Mutating a nanobody against an actinomycete anti-sigma factor antagonist

A phenylalanine in a surface loop marks the site considered here on the target, an anti-sigma factor antagonist from Actinomycetes. Beside it lie a leucine and an isoleucine, while nearby helices present arginines, glutamines and another leucine.

Target sequence: MKQLQQRTTYVQSIPVVSLSGEIDMMSSAPVTSNLAALLDRKPPALVVDLREVRFFGSGGIRTLVETQNTADELGVRFGVVSDSRIVLRPLQMTAVDQLLLIFGSVDNAVTALANTR

Starting nanobody: EVQLVESGGGLVQPGGSLTLSCAASGFTFSDRSMAWYRQAPGKKRELVAGINVADITRYADSVKGRFTISRDNAKNSVYLQMNSLRAEDTAVYYCAASRTTIFLESFMNYWGQGTLVTVSS

Co-folded model of the target and the binder:
Amino acid sequence: MKQLQQRTTYVQSIPVVSLSGEIDMMSSAPVTSNLAALLDRKPPALVVDLREVRFFGSGGIRTLVETQNTADELGVRFGVVSDSRIVLRPLQMTAVDQLLLIFGSVDNAVTALANTR
Amino acid sequence: EVQLVESGGGLVQPGGSLTLSCAASGFTFSDRSMAWYRQAPGKKRELVAGINVADITRYADSVKGRFTISRDNAKNSVYLQMNSLRAEDTAVYYCAASRTTIFLESFMNYWGQGTLVTVSS
């Protein structure tokens, strides 16, 4: 099993966390902790880029839901980027996609989230 | 300038079929979720079908099994195949585009002018 990797970059002062590999129950906790730490800094917005993710299970779904809840509490807009069925299908099946702002590209996400604050 | 241009509307008998097309320009088509909405006289505009950037589709309950949405990113076009048409499908059909996968009307950033579909004997 290839390990999940995280890389944080900044676009217009918005942290963009790019994930690659497999997100499951074993690998999701470090992601959740990193996203929570970024949210505590109250950035203009937070973006998670899942386009390089090759497996997205229930741990990944829980991470996104918990991050959205924390973002709401802190008044921070949260966006998710994916253009693949690997991520989008599980979110649709659980109706979690209706709770999240999901974009096809980082550019679309940053443009939408930066202009609302 | 962003444009969404619908075509393919017309008069058809109950049980008939039509294919609606929407040609898009002025934005990166492959990055957008696309949807068809319709508005019958005296009614609110409602979602008919949506298709996201990964070709995952969503349909109103009233059209499931009869309508199929599809997209062709090479032609910057989205289609609605309508089969087994009924009188209640009579409406103006609108093409819409969004940056997000949410198919609520308030999240649609661009709209076409509409094409009329009339289903009658």
């Amino acid at each position: 099993m290839k390990q999940l990797q995280q890389r944080t970059t900044y676009v217009q002062s918005i942290p963009v966390v790019s994930l690659s590999g497999e997100i499951d129950m074993m690998s999701s906790a470090p992601v959740t902790s990193n996203l929570a730490a970024l949210l505590d800094r109250k950035p203009p917005a937070l973006v998670v880029d899942l386009r390089e993710v090759r497996f997205f299970g229930s741990g990944g779904i829980r991470t996104l839901v918990e991050t959205q809840n924390t973002a709401d509490e802190l008044g921070v807009r949260f966006g998710v980027v994916s253009d693949s069925r690997i991520v989008l299908r599980p979110l649709q099946m659980t109706a979690v996609d209706q709770l999240l702002l999901i974009f096809g590209s980082v550019d679309n996400a940053v443009t939408a989230l930066a202009n609302t604050r | 300038e962003v444009q969404l241009v619908e075509s393919g509307g017309g008069l058809v008998q109950p049980g008939g079929s039509l294919t609606l097309s929407c040609a898009a320009s002025g934005f990166t088509f492959s990055d957008r979720s696309m949807a068809w909405y319709r508005q019958a006289p005296g009614k609110k505009r409602e979602l008919v079908a949506g298709i996201n950037v990964a070709d995952i589709t969503r349909y109103a309950d009233s059209v499931k099994g009869r309508f199929t949405i599809s997209r062709d990113n090479a032609k910057n076009s989205v289609y609605l195949q309508m089969n087994s048409l009924r009188a209640e499908d009579t409406a103006v059909y609108y093409c819409a585009a969004s940056r997000t996968t949410i198919f609520l009307e308030s999240f649609m950033n661009y709209w076409g002018q509409g094409t009329l579909v009339t289903v009658s004997s």

All structures and binding changes described here are computed predictions, not laboratory measurements. In the starting complex, the binder's CDR3 loop lies along target Leu101, Ile102 and Phe103, CDR2 meets the helix bearing target Arg85, and CDR1 reaches target Ser105 and Asn108. Each round mutates the binder and compares the variant with the current lead, the best design so far.

1. The predicted interaction between the target and the p.Ala54Lys variant suffers. Binder Ala54, in CDR2, rests against target Ser84 and Arg85, whereas the lysine variant cannot be placed reliably. A long, positive side chain may fit poorly beside that arginine. Alanine stays.

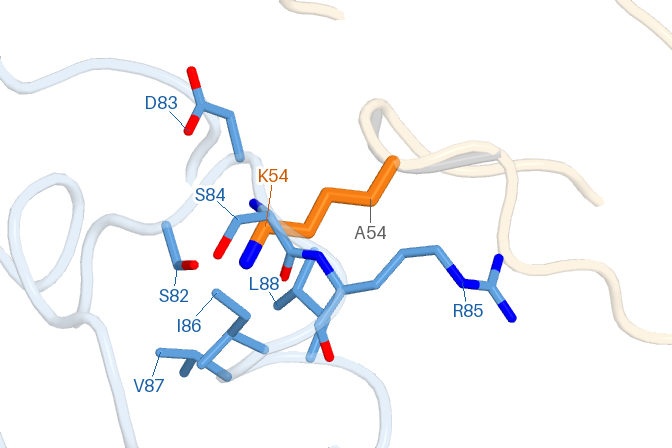
The p.Ala54Lys variant is overlaid on the earlier pose, with the old side chain gray, the new one orange and target residues, including Ser84 and Arg85, blue. Only one of the repeated predictions is pictured each time, with dashes for its possible hydrogen bonds; a bond that most other predictions lack is treated as absent in the text.

2. With p.Asp31Ser in place, the target is expected to be engaged less well than by the current lead. Binder Asp31, in CDR1, touches target Ser105 and hydrogen-bonds through its backbone to target Asn108. The variant has no dependable pose, leaving the cause unclear, and is dropped.

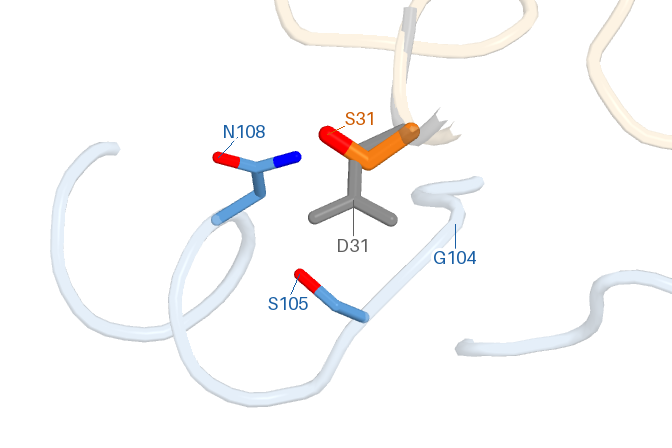
The p.Asp31Ser variant is overlaid on the earlier pose near target Gly104, Ser105 and Asn108.

3. Under p.Thr100Arg, the interface is predicted to become weaker. Binder Thr100, in CDR3, lies against target Phe103. With arginine, the binder's placement is uncertain, perhaps because the position cannot house so long a side chain. Threonine is retained.

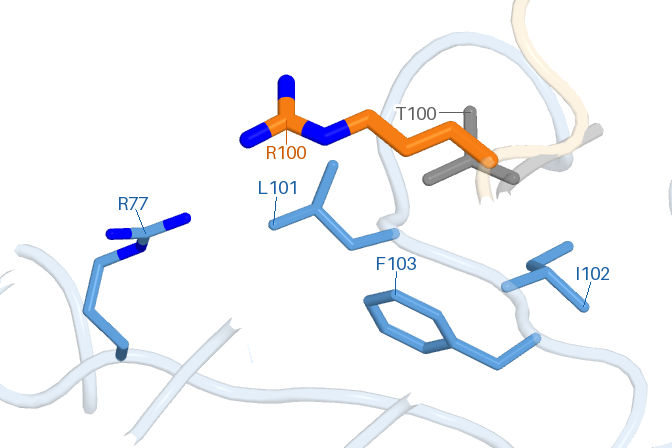
The p.Thr100Arg variant is overlaid on the earlier pose near target Arg77, Leu101, Ile102 and Phe103.

4. The modelled interaction between the target and the p.Thr100Leu variant suffers. Leucine offers target Phe103 a hydrophobic partner, yet no convincing complex emerges. Since charged and nonpolar replacements both lose, threonine's compact shape or hydroxyl may matter. The starting design remains the current lead.

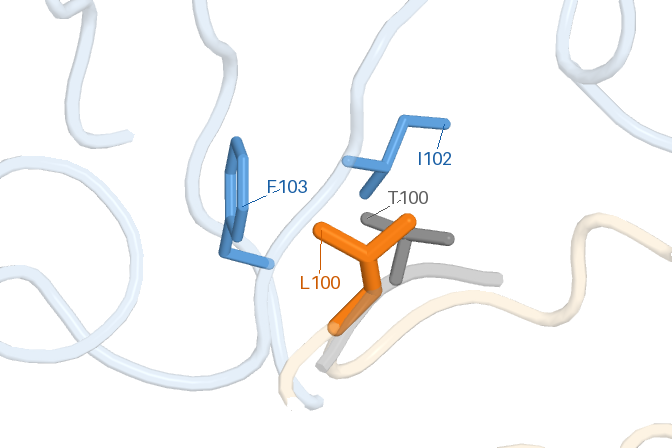
The p.Thr100Leu variant is overlaid on the earlier pose beside target Ile102 and Phe103.

5. With p.Arg58Leu in place, predicted engagement is worse than with the current lead. Binder Arg58, in CDR2, only grazes target Asp97 and Gln98, but the leucine variant has no well-defined position on the target. Attraction to the aspartate, which needs no close packing, could explain this. Arginine stays.

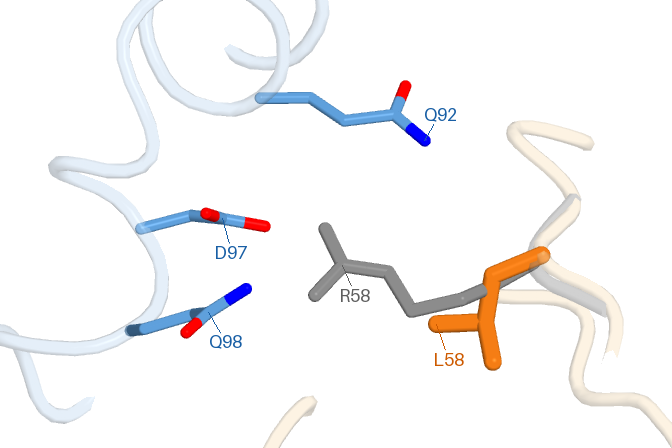
The p.Arg58Leu variant is overlaid on the earlier pose near target Gln92, Asp97 and Gln98.

6. Under p.Arg99Ala, the interface is predicted to become much stronger. Binder Arg99, in CDR3, contacts target Phe103 and Asn108, and alanine keeps only the phenylalanine contact. The arginine's bulk or charge may cost more than its extra reach provides. This variant becomes the current lead.

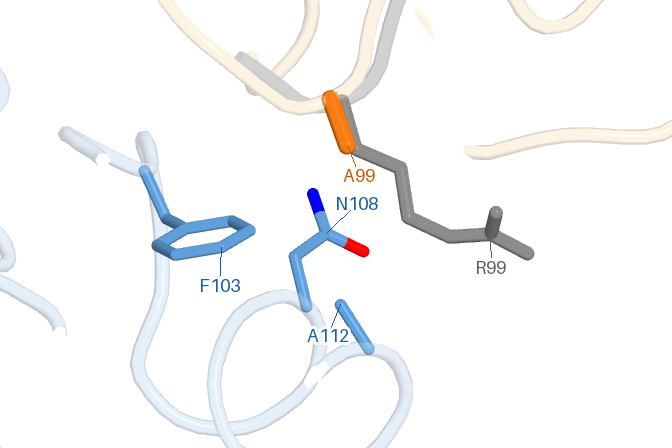
The p.Arg99Ala mutation is shown with target Phe103, Asn108 and Ala112.

7. The computed interaction between the target and the p.Ile56Leu variant benefits. In the current lead, CDR2 residue Ile56 meets target Leu88, Arg89 and Gln92; leucine also reaches Arg85. Elsewhere, target Gln98 gains packing from binder Ile102 and a hydrogen bond from the backbone of binder Phe103. Branching farther from the backbone seems to suit the helix surface. The mutation is carried forward.

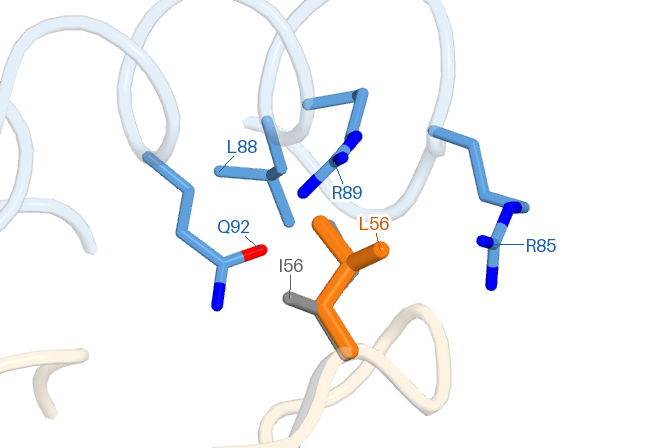
The p.Ile56Leu mutation is shown with target Arg85, Leu88, Arg89 and Gln92.

8. With p.Leu56Gly in place, the target is expected to be engaged far less well. Glycine gives up leucine's packing along the helix and merely brushes target Gln92. Hydrogen bonds from binder Ala54 to target Arg85 and binder Thr101 to target Asp97 also disappear, suggesting that leucine helps seat both loops. Leucine stays.

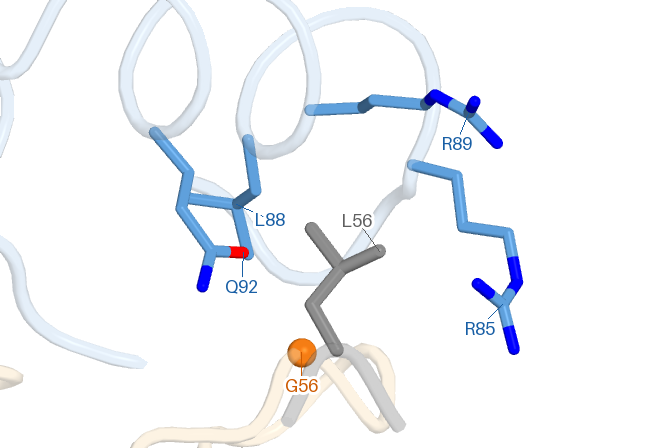
The p.Leu56Gly mutation appears beside target Arg85, Leu88, Arg89 and Gln92.

9. Under p.Ala54Gly, the modelled interface becomes weaker. Glycine preserves the backbone hydrogen bond to target Arg85 but loses alanine's packing against target Ser84, Arg85 and Leu88. Some contacts with target Asp97 and Gln98 go too. The methyl group apparently fills useful space, and it is kept.

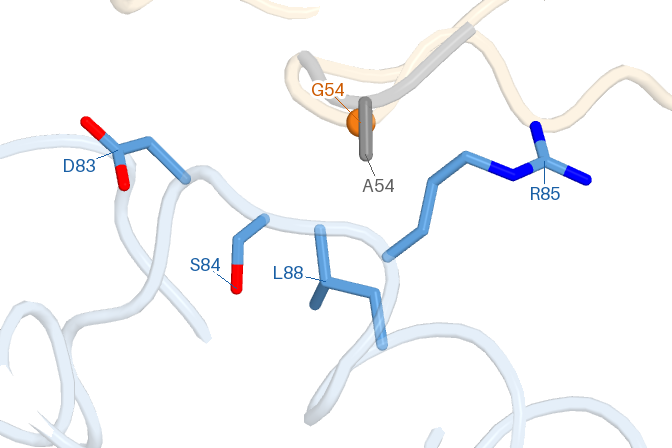
The p.Ala54Gly mutation is shown with target Asp83, Ser84, Arg85 and Leu88.

10. The predicted interaction between the target and the p.Ala54His variant suffers greatly. Alanine nestles against target Ser84, Arg85 and Leu88, but histidine yields no trustworthy arrangement. Its ring is probably too large for the start of this helix. The current lead stands.

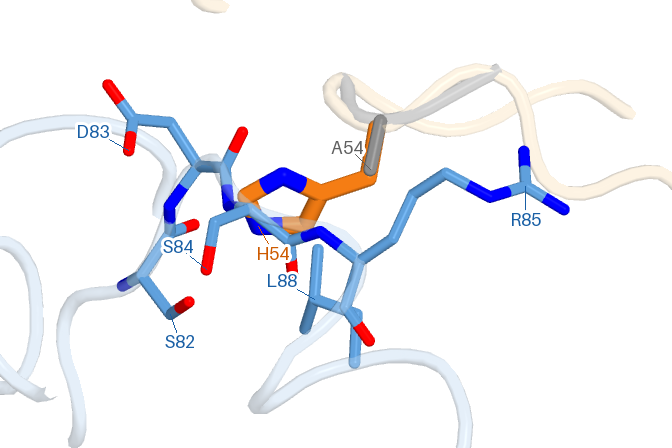
The p.Ala54His variant is overlaid on the earlier pose near target Ser84, Arg85 and Leu88.

11. With p.Ala54Phe in place, computed engagement is far worse than with the current lead. Alanine's close fit again gives way to an uncertain pose. Lysine, histidine and phenylalanine differ in chemistry but are all large, which points to limited room. Alanine remains.

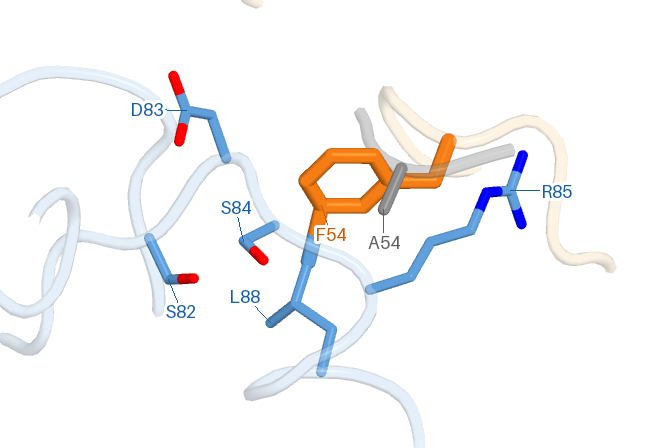
The p.Ala54Phe mutation appears beside target Ser84, Arg85 and Leu88.

12. Under p.Thr101Leu, the interface is expected to become much weaker. Binder Thr101, in CDR3, hydrogen-bonds to the backbone of target Asp97 and, through its own backbone, to target Gln98. Leucine loses these bonds, although it keeps the backbone pairing with target Ile102 and adds packing against target Leu88. Extra hydrophobic contact seemingly cannot replace a well-placed hydroxyl. Threonine stays.

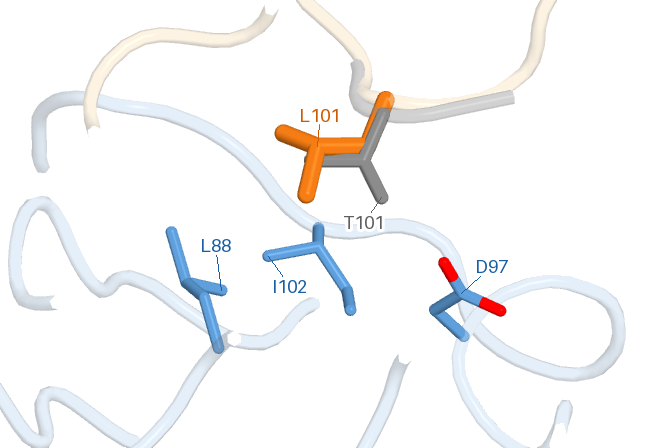
The p.Thr101Leu mutation is shown with target Leu88, Asp97 and Ile102.

13. The modelled interaction between the target and the p.Leu56Val variant suffers severely. Valine touches the same helix residues as leucine, while binder Asp31 loses its packing against target Ser105. The contacts scarcely explain so large a drop, though a shorter, β-branched side chain may fit less snugly. Leucine is retained.

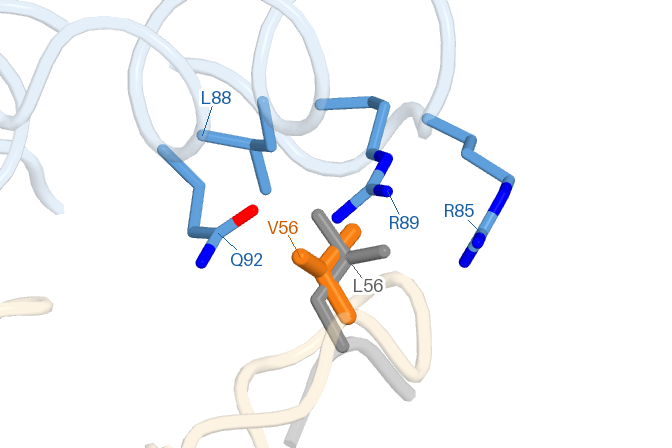
The p.Leu56Val mutation is shown with target Arg85, Leu88, Arg89 and Gln92.

14. With p.Arg32Tyr in place, the target is predicted to be engaged better than by the current lead. Either side chain at this CDR1 position only skims target Asn108, and binder Asp31 loses packing against target Ser105 and hydrogen bonding to Asn108. The contacts therefore do not account for the gain. Tyrosine joins the current lead.

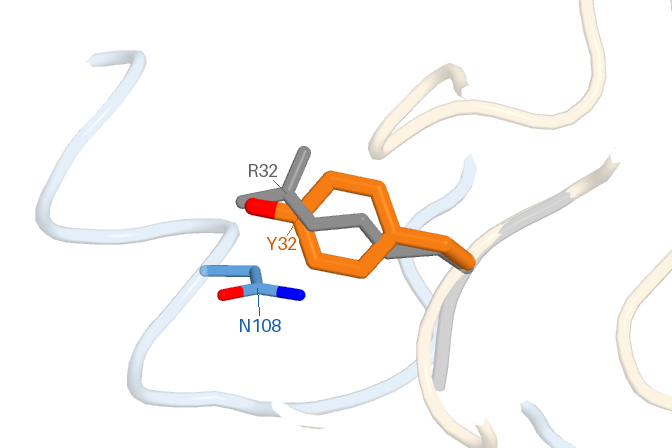
The p.Arg32Tyr mutation appears beside target Asn108.

15. Under p.Leu56Met, the computed interface becomes weaker. Methionine covers the same helix residues as leucine. Some contacts appear elsewhere, but binder Ala54 loses target Leu88, and binder Thr101 loses its bonds to target Asp97 and Gln98. The flexible, unbranched chain may seat the binder differently. Leucine stays.

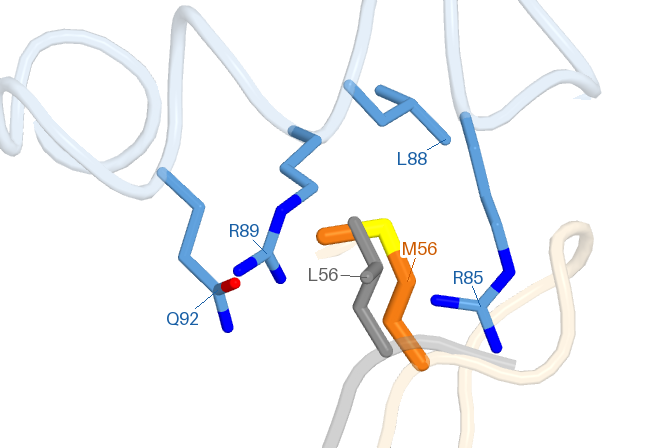
The p.Leu56Met mutation is shown with target Arg85, Leu88, Arg89 and Gln92.

16. The predicted interaction between the target and the p.Phe107Leu variant suffers. Binder Phe107, in CDR3, leans on target Leu101, whereas leucine makes no lasting contact. Other CDR3 contacts with target Asp97 and Gln98 also lapse. The ring's reach probably helps steady the loop, and phenylalanine is kept.

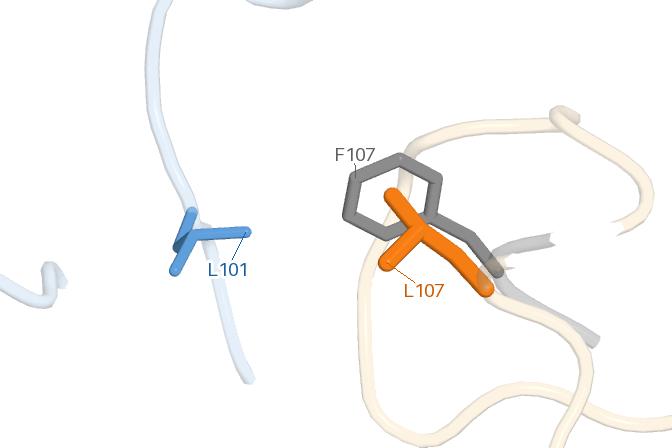
The p.Phe107Leu mutation appears beside target Leu101.

17. With p.Ile102Leu in place, the target is expected to be engaged about as well as by the current lead. Both isomers at this CDR3 position rest against target Gln98, suggesting that branching matters little here. Binder Thr101 loses its bonds to target Asp97 and Gln98 without evident cost, so those bonds alone cannot explain the earlier losses. The current lead is unchanged.

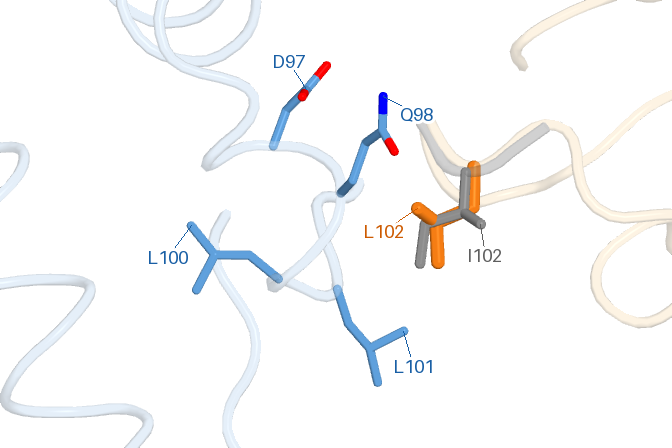
The p.Ile102Leu mutation is shown with target Asp97, Gln98, Leu100 and Leu101.

18. Under p.Asp31Leu, the predicted interface becomes neither appreciably stronger nor weaker. Aspartate's hydrogen bond to target Ser105 gives way to packing against target Gly104 and Ser105, apparently an even trade. Negative charge thus seems dispensable here in this background, but the mutation is not adopted.

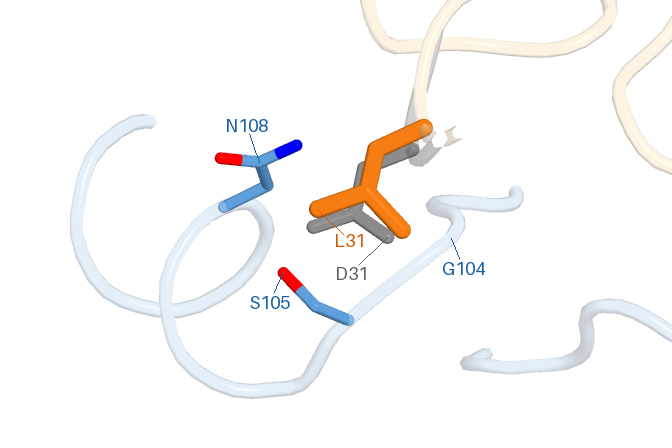
The p.Asp31Leu mutation is shown with target Gly104, Ser105 and Asn108.

The best design overall is p.Arg32Tyr+p.Ile56Leu+p.Arg99Ala. Its interface is modelled with confidence and is predicted to be far better than that of the starting nanobody.

Final sequence: EVQLVESGGGLVQPGGSLTLSCAASGFTFSDYSMAWYRQAPGKKRELVAGINVADLTRYADSVKGRFTISRDNAKNSVYLQMNSLRAEDTAVYYCAASATTIFLESFMNYWGQGTLVTVSS

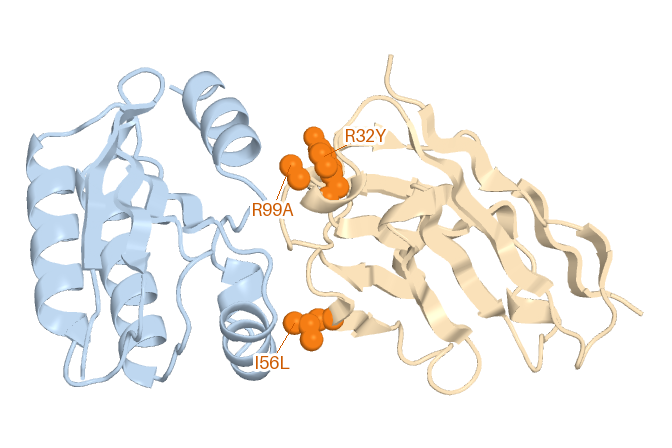
The final complex shows the target in pale blue and the binder in pale orange, with the side chains of p.Arg32Tyr+p.Ile56Leu+p.Arg99Ala as orange spheres.

Against this target, the predictions favor an interface carried by closely fitted side chains in CDR2 and CDR3. In CDR2, they favor alanine at 54 against target Ser84, Arg85 and Leu88, leucine at 56 along the helix, and arginine at 58 near target Asp97. In CDR3, they favor a small alanine at 99 and threonine at 100 against target Phe103, threonine at 101 hydrogen-bonding to the target backbone, and an aromatic ring at 107 reaching target Leu101. Tyrosine is preferred to arginine at binder position 32 for unclear reasons, while binder positions 31 and 102 tolerate leucine.

The binder changes they disfavor are bulk at 54 or 100, arginine at 99, glycine at 54 or 56, valine or methionine at 56, leucine at 58, 101 or 107, and, at least in the starting background, serine at 31.